Q: What is the target, and where is its site?

A: It is a UspA-like universal stress protein from Halobacteria, or possibly one domain of it. The site combines strand, helix and loop residues, both hydrophobic and charged. Every structure and outcome described here is computed rather than measured.

Q: The starting point is an 84-residue minibinder, and these are the sequences.

Target: MYQGILVPTDGSELMDEVIERAVDLAGKYDASVHALYVANMGTIGTLDVDDRERIESRLEARGERAVEAVNDAAEGAGLETTTATRRGTPHQRITEYVEDHDDVDLVVMGTHGRTGLSHVLLGSVAENVLRHTTVPVLLVRVTE

Starting binder: SIELIFITKDPEKVLDLILDMKEPVMLVLMRKTEEEAKKVSKKGIKILKENGLYVGPEEFVKDKKGDIEAFLEVYREGYLKKLQ

In silico complex, binder last:
Amino acid sequence: MYQGILVPTDGSELMDEVIERAVDLAGKYDASVHALYVANMGTIGTLDVDDRERIESRLEARGERAVEAVNDAAEGAGLETTTATRRGTPHQRITEYVEDHDDVDLVVMGTHGRTGLSHVLLGSVAENVLRHTTVPVLLVRVTE
Amino acid sequence: SIELIFITKDPEKVLDLILDMKEPVMLVLMRKTEEEAKKVSKKGIKILKENGLYVGPEEFVKDKKGDIEAFLEVYREGYLKKLQ
């Protein structure tokens, strides 16, 4: 029996299928849904101040929409939901979230993020989550 | 086209979930050592196979250090061939 499902999201269009599967599974067990967006700040630290602030604002807006999409789907299915945003390295924040939330016992995520290549089997975030997580992971891969 | 892949160290934790999904999934069983691999119960795998719900490598990843790269190479070749 599953109590909580973590759905890490990057806000990409690929997330629609991931969200659908996660909500369907949560509905079967009446599990809570945790939506997590991680703003990856590693690539913006080399930009000048004006560009950095503009990109940070866009990342925050993307994060709000991303977790809202998961939240709305879970609420529409009558499930309890929690949203969170973090800054940092995505796989590290995801692993920390699982460790910090005892009710999270399943991760449902995509195989690729916004910048992933479709011919590569796993993106780096998914691969690193698999190496460090202590709970089962369901990968949802959208292919052509 | 949607591919569903479960990755777990304990297949019995996900057995009921996979059966309830009623969709083909690839089940990947991770082990840290060869000794742990020898202790794995095959009962859950047999139930999934009998229900047509197990699509995965015939052999577990046997890397003594849990090397995920070795698994990804075997998975890529085996899984992609089955889908073609």

Can I7V, in the binder's first strand, be regarded as beneficial for engaging the target?

A: No, it is predicted to be inconsequential. The starting binder has no reliable placement on the target. Val7 does settle against the target's Leu130 and forms a backbone hydrogen bond with its Val137, but this brings no clear advantage, and Ile7 stays.

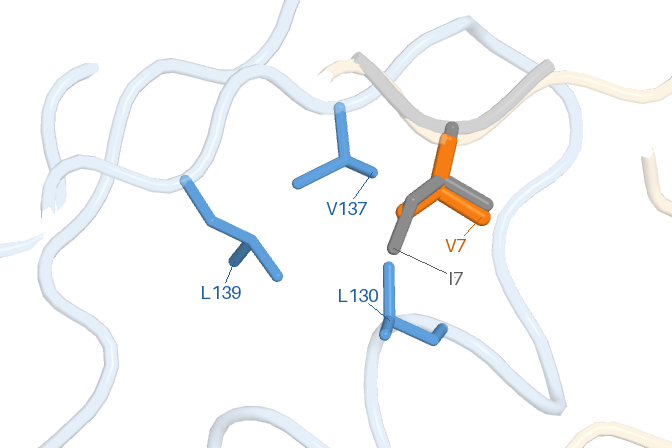
I7V with the target's Leu130, Val137 and Leu139, showing the old side chain in gray, the new in orange and target residues in blue. The close-ups each come from a single predicted structure, whose polar contacts are dashed; a bond that most other predictions lack is treated as absent in the text.

Q: Tell me if D16M with E23Y compromises binding.

A: Yes, predicted binding is compromised. The substitutions remove negative charges from the binder's first helix and a loop. With no dependable placement before or after, contacts cannot explain the decline, and neither is kept.

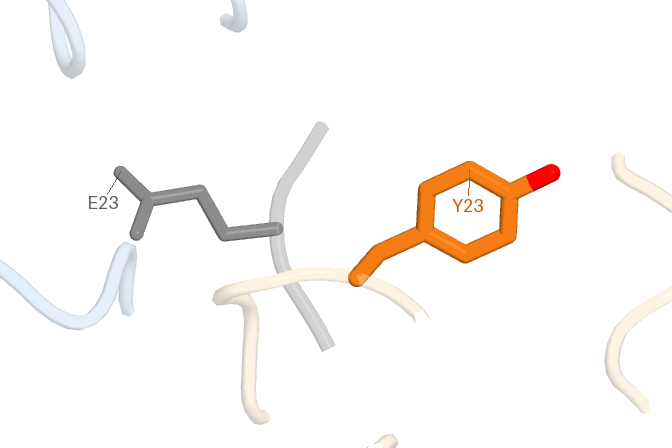
E23Y, with the old binder laid onto the new pose and no target residue close enough to draw.

Q: What do L4D and M21E do to the strength of the complex?

A: They are predicted to weaken it. Both turn hydrophobic side chains acidic, in the first strand and a loop. The binder's position remains uncertain, so no contact explains the result. The starting design stands.

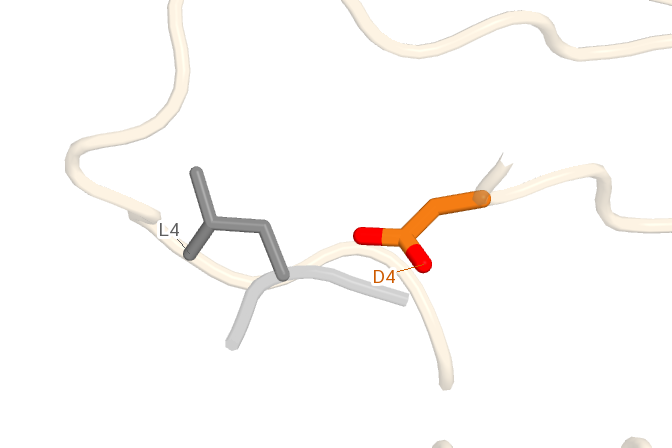
L4D, with the old binder laid onto the new pose and no target residue near enough to show.

Q: If the binder carried L4Y, would its binding get stronger?

A: No, predicted binding would stay about the same. Where Leu4 has no settled contacts, the tyrosine lies against the target's Arg21, Leu138 and Val140. A ring apparently fits here without clearly helping, and it is not retained.

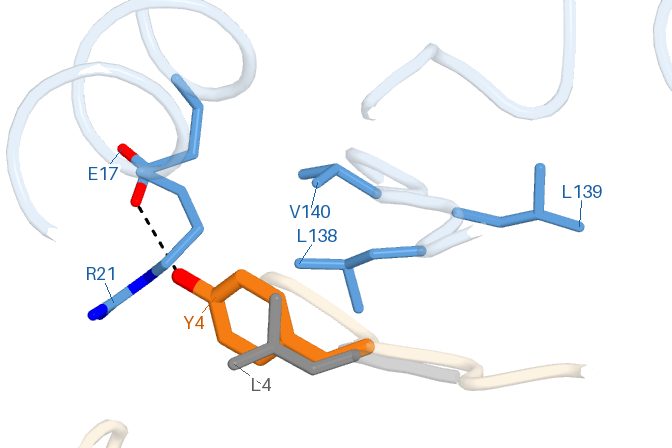
L4Y with the target's Glu17, Arg21, Leu138, Leu139 and Val140.

Q: Could T8A with D20E give the binder a tighter hold?

A: Yes, a tighter hold is predicted, and the binder now takes a defined position. Ala8, in the first strand, grazes the target's Pro136, while Glu20, in the first helix, meets the target's Lys28. A smaller strand residue may fit more easily, and a longer acid may reach the lysine better, but their effects cannot be separated. This becomes the best design so far.

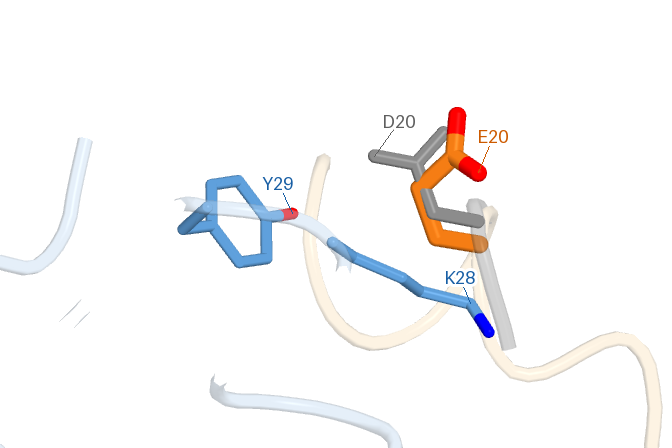
D20E with the target's Lys28 and Tyr29.

Q: Can E69L be considered beneficial?

A: Yes, the predicted benefit is large. Glu69, in the fourth strand, forms a salt bridge with the target's Arg131 but sits near its like-charged Glu127. Leu69 only brushes the target's Leu122 and Glu127, so relief of repulsion may matter more than new packing.

The binder also shifts. Its Leu4 gains contact with the target's Leu138, and its Lys9 meets the target's Leu130 and hydrogen-bonds to that backbone. The binder's Phe6, Leu72 and Tyr75 lose contact with the target's Val137, Leu122 and Leu121, respectively. E69L joins the best design so far.

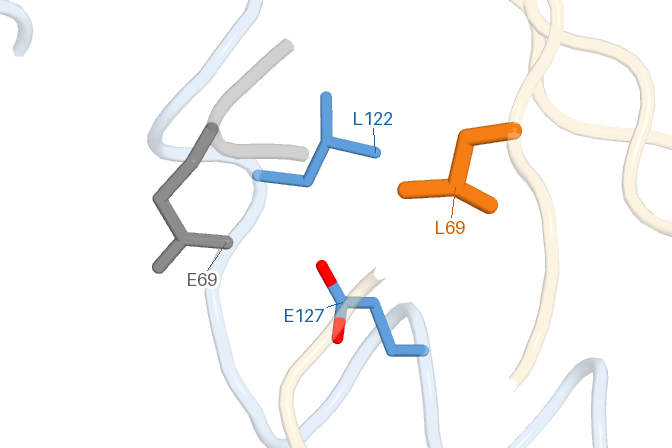
E69L with the target's Leu122 and Glu127, the old binder laid onto the new pose.

Q: Tell me whether K65E compromises binding.

A: No, predicted binding is intact. Lys65, in a loop, rests against the target's similarly charged Arg131. Glutamate keeps the contact without that repulsion. The binder gains hydrogen bonds to the target's Arg141 and Arg131, but its Leu17 leaves the target's Leu25. These changes may offset each other, and Lys65 stays.

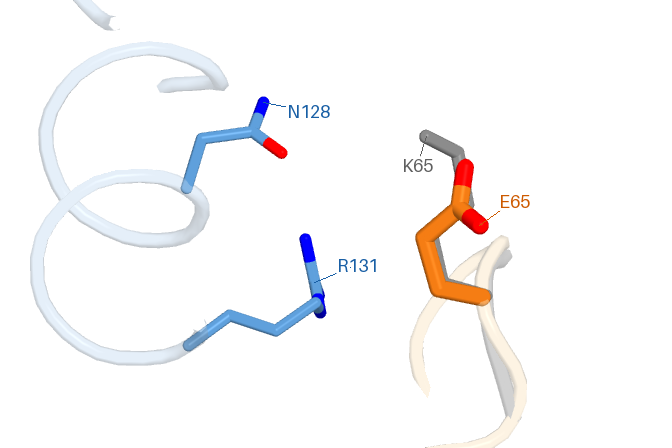
K65E with the target's Asn128 and Arg131.

Q: What does I5Y do to the strength of the complex?

A: Nothing notable is predicted. Ile5, in the first strand, contacts the target's Leu122 and Leu139. Tyrosine trades the Leu139 packing for contact with the target's Arg141, while the backbone hydrogen bond to Leu139 survives. That preserved pairing may explain the tolerance. Ile5 remains.

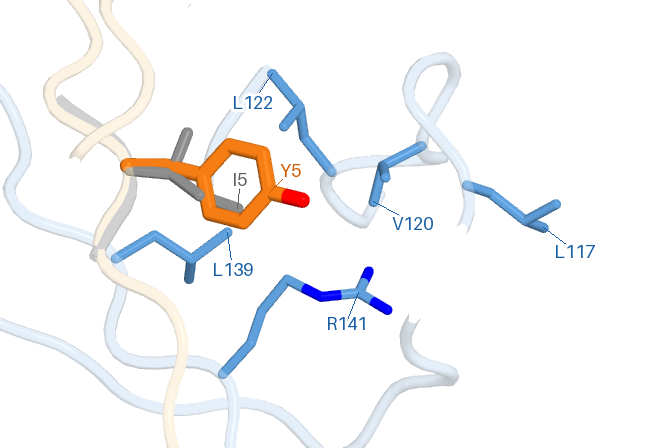
I5Y with the target's Leu117, Val120, Leu122, Leu139 and Arg141.

Q: If the binder carried I2A and M30R, would it bind more strongly?

A: No, it is expected to weaken instead. Ala2, in the opening loop, still touches the target's Glu17. In the second strand, Met30 lies against the target's Glu127 and Leu130, whereas arginine contacts Leu130 and the target's positively charged Arg131. The binder's Lys9 loses Leu130, and its Lys13 loses the target's Pro136. Arginine may disturb this area, although I2A could contribute. Both are dropped.

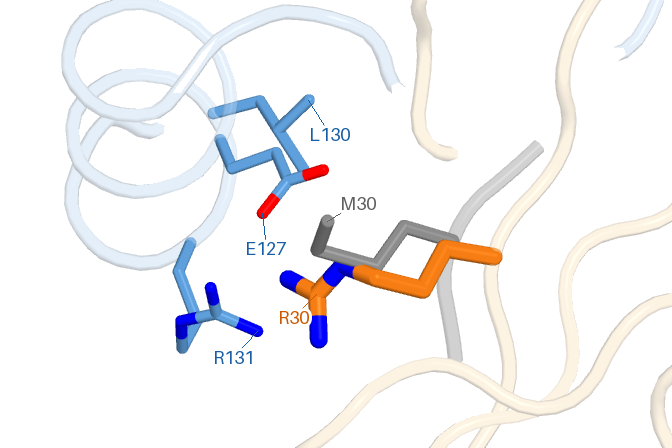
M30R with the target's Glu127, Leu130 and Arg131.

Q: Could V14I with M30Y tighten the hold?

A: No, the predicted hold is looser. Ile14, in the first helix, touches the target's Pro136 as valine does. Tyr30 keeps the target's Leu130 but loses its Glu127, and the same Lys9 and Lys13 contacts disappear from the binder. This recurrence suggests that flexible, uncharged methionine suits position 30, though neither design isolates it. The pair is set aside.

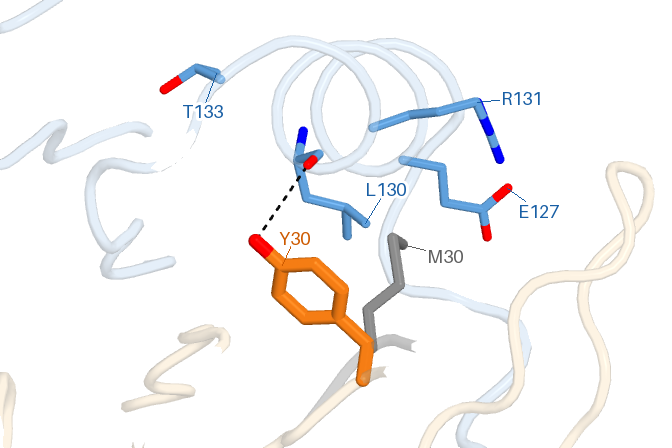
M30Y with the target's Glu127, Leu130, Arg131 and Thr133.

Q: Can A8R be regarded as beneficial?

A: No, it is predicted to be severely detrimental. Ala8 lightly touches the target's Leu130 and Pro136, while with arginine the binder has no reliable placement at all. A long, charged side chain probably cannot fit there, so alanine stays.

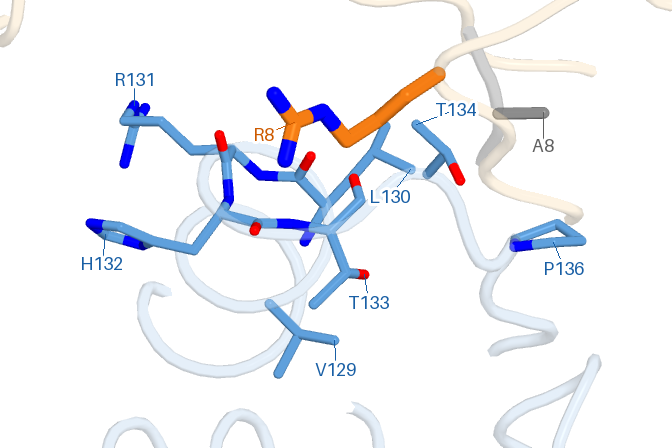
A8R laid onto the earlier design's pose, with the target's Val129, Leu130, Arg131, His132, Thr133, Thr134 and Pro136.

Q: Tell me if L4F with A8L compromises binding.

A: Yes, predicted binding is badly compromised. Phe4 keeps leucine's contacts with the target's Arg21 and Val140 but loses its Leu138. Leu8 presses against the target's Pro136 and no longer reaches its Leu130. The binder's Leu17 leaves the target's Leu25, and its Glu20 loses a salt bridge to the target's Lys28. Extra bulk on the strand may displace the helix. Neither substitution is kept.

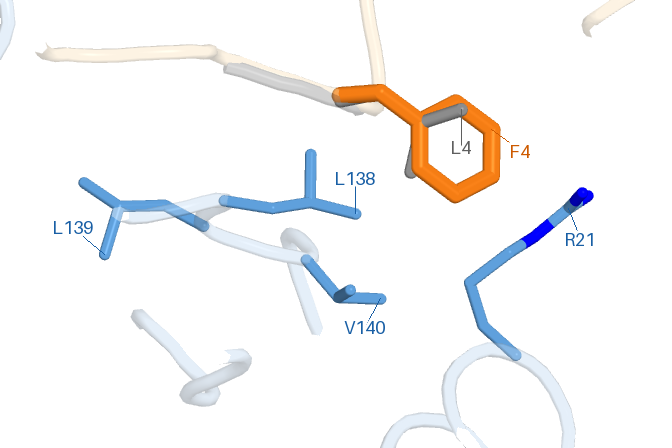
L4F with the target's Arg21, Leu138, Leu139 and Val140.

Q: What does A8L alone do to the complex?

A: It weakens the modelled complex. Leucine again exchanges alanine's light contacts for firmer contact with the target's Pro136. The binder's Leu17 loses the target's Leu25, and its Glu59 loses a hydrogen bond to the target's His119. Even uncharged bulk seems unwelcome here, and Ala8 remains. The milder decline suggests that L4F adds to the pair's cost.

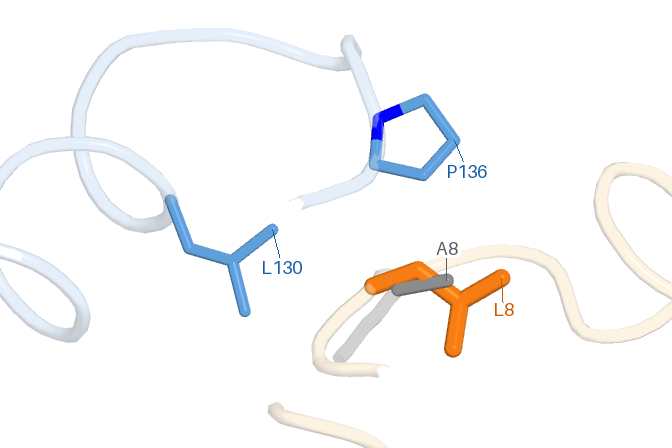
A8L with the target's Leu130 and Pro136.

Q: If the binder carried F71K, would binding get stronger?

A: No, predicted binding would hardly change. Phe71, in the fourth strand, lies against the target's His119 and Leu122. Lysine merely skims target residues Leu117, Ser118, His119 and Val120, and the binder's Glu59 loses its bond to His119. The ring appears dispensable, but with no gain it stays.

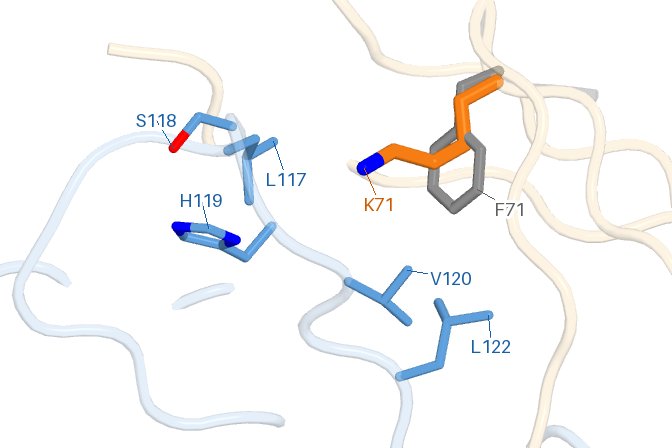
F71K with the target's Leu117, Ser118, His119, Val120 and Leu122.

Q: Could D16V with F71Q give a tighter hold?

A: No, the predicted hold stays similar. Asp16 hydrogen-bonds through its backbone to the target's Tyr29, whereas valine makes a packing contact there. Gln71 keeps the target's His119 and swaps its Leu122 for Val120. The binder's Lys13 and Leu17 lose the target's Pro136 and Leu25, respectively. Position 71 again looks tolerant, and neither substitution is carried forward.

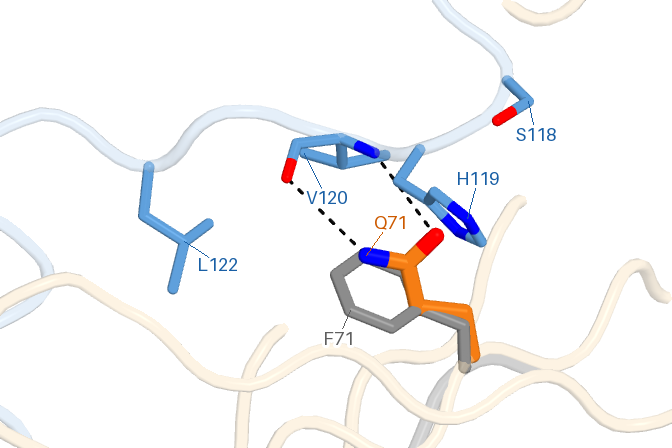
F71Q with the target's Ser118, His119, Val120 and Leu122.

Q: Can I7L be regarded as beneficial?

A: Yes, a benefit is predicted. Ile7 contacts the target's Leu122, Leu130 and Leu139. Leucine keeps these, adds the target's Ala126 and Val137, and preserves the backbone hydrogen bond to Val137. The binder's Lys9 also gains contact with the target's Arg131 and a hydrogen bond to its backbone. Branching farther from the backbone than isoleucine or valine, leucine probably fills this hydrophobic patch better. I7L joins the best design so far.

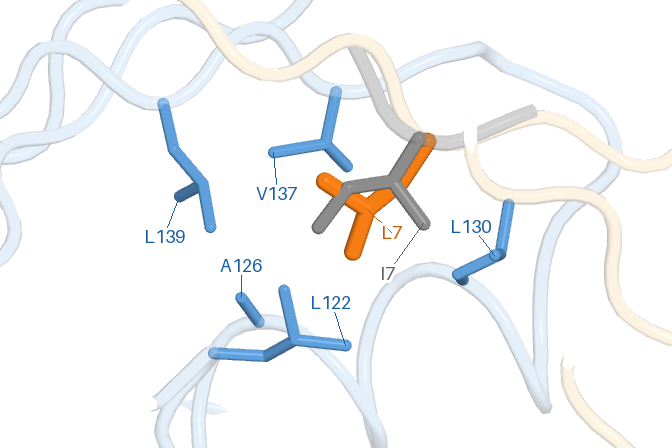
I7L with the target's Leu122, Ala126, Leu130, Val137 and Leu139.

Q: Which design is best overall?

A: The one carrying I7L, T8A, D20E and E69L. It has a confidently modelled interface and far better predicted binding than the start.

Final binder: SIELIFLAKDPEKVLDLILEMKEPVMLVLMRKTEEEAKKVSKKGIKILKENGLYVGPEEFVKDKKGDILAFLEVYREGYLKKLQ

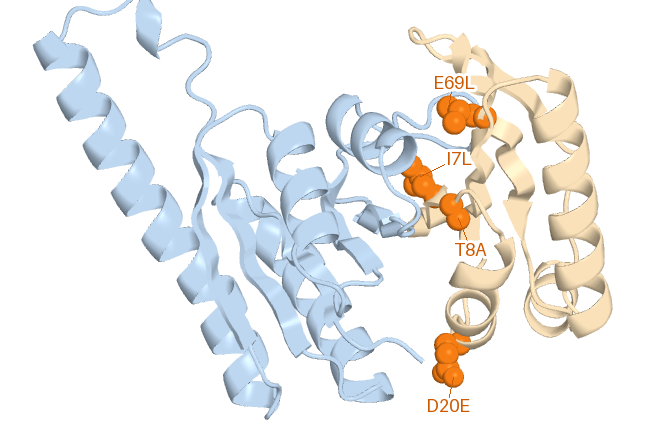
The whole final complex, with the target pale blue, the binder pale orange and side chains that differ from the start as orange spheres.

Q: What does this target want from a binder?

A: The predictions favor a strand paired along the target's edge, with binder positions 3, 5 and 7 forming backbone hydrogen bonds to the target's Arg141, Leu139 and Val137. Hydrophobic side chains at binder positions 4 through 7 cover the adjoining surface, with leucine preferred at 7 and small alanine at 8.

Around that strand, the binder's Lys9 bonds to the target's backbone at Leu130, Arg131 and Thr133, its Met30 covers Leu130, and its Lys13 and Val14 meet the target's Pro136. Acidic binder residues at 3, 23, 20, 63 and 67 form salt bridges with the target's Arg21, Lys28 and Arg131, though their individual worth is untested.

Binder positions 5, 65 and 71 tolerate the changes tried. The predictions argue against bulk at 8, against glutamate at 69 beside the target's Glu127, and, less certainly, against replacing Met30 with arginine or tyrosine.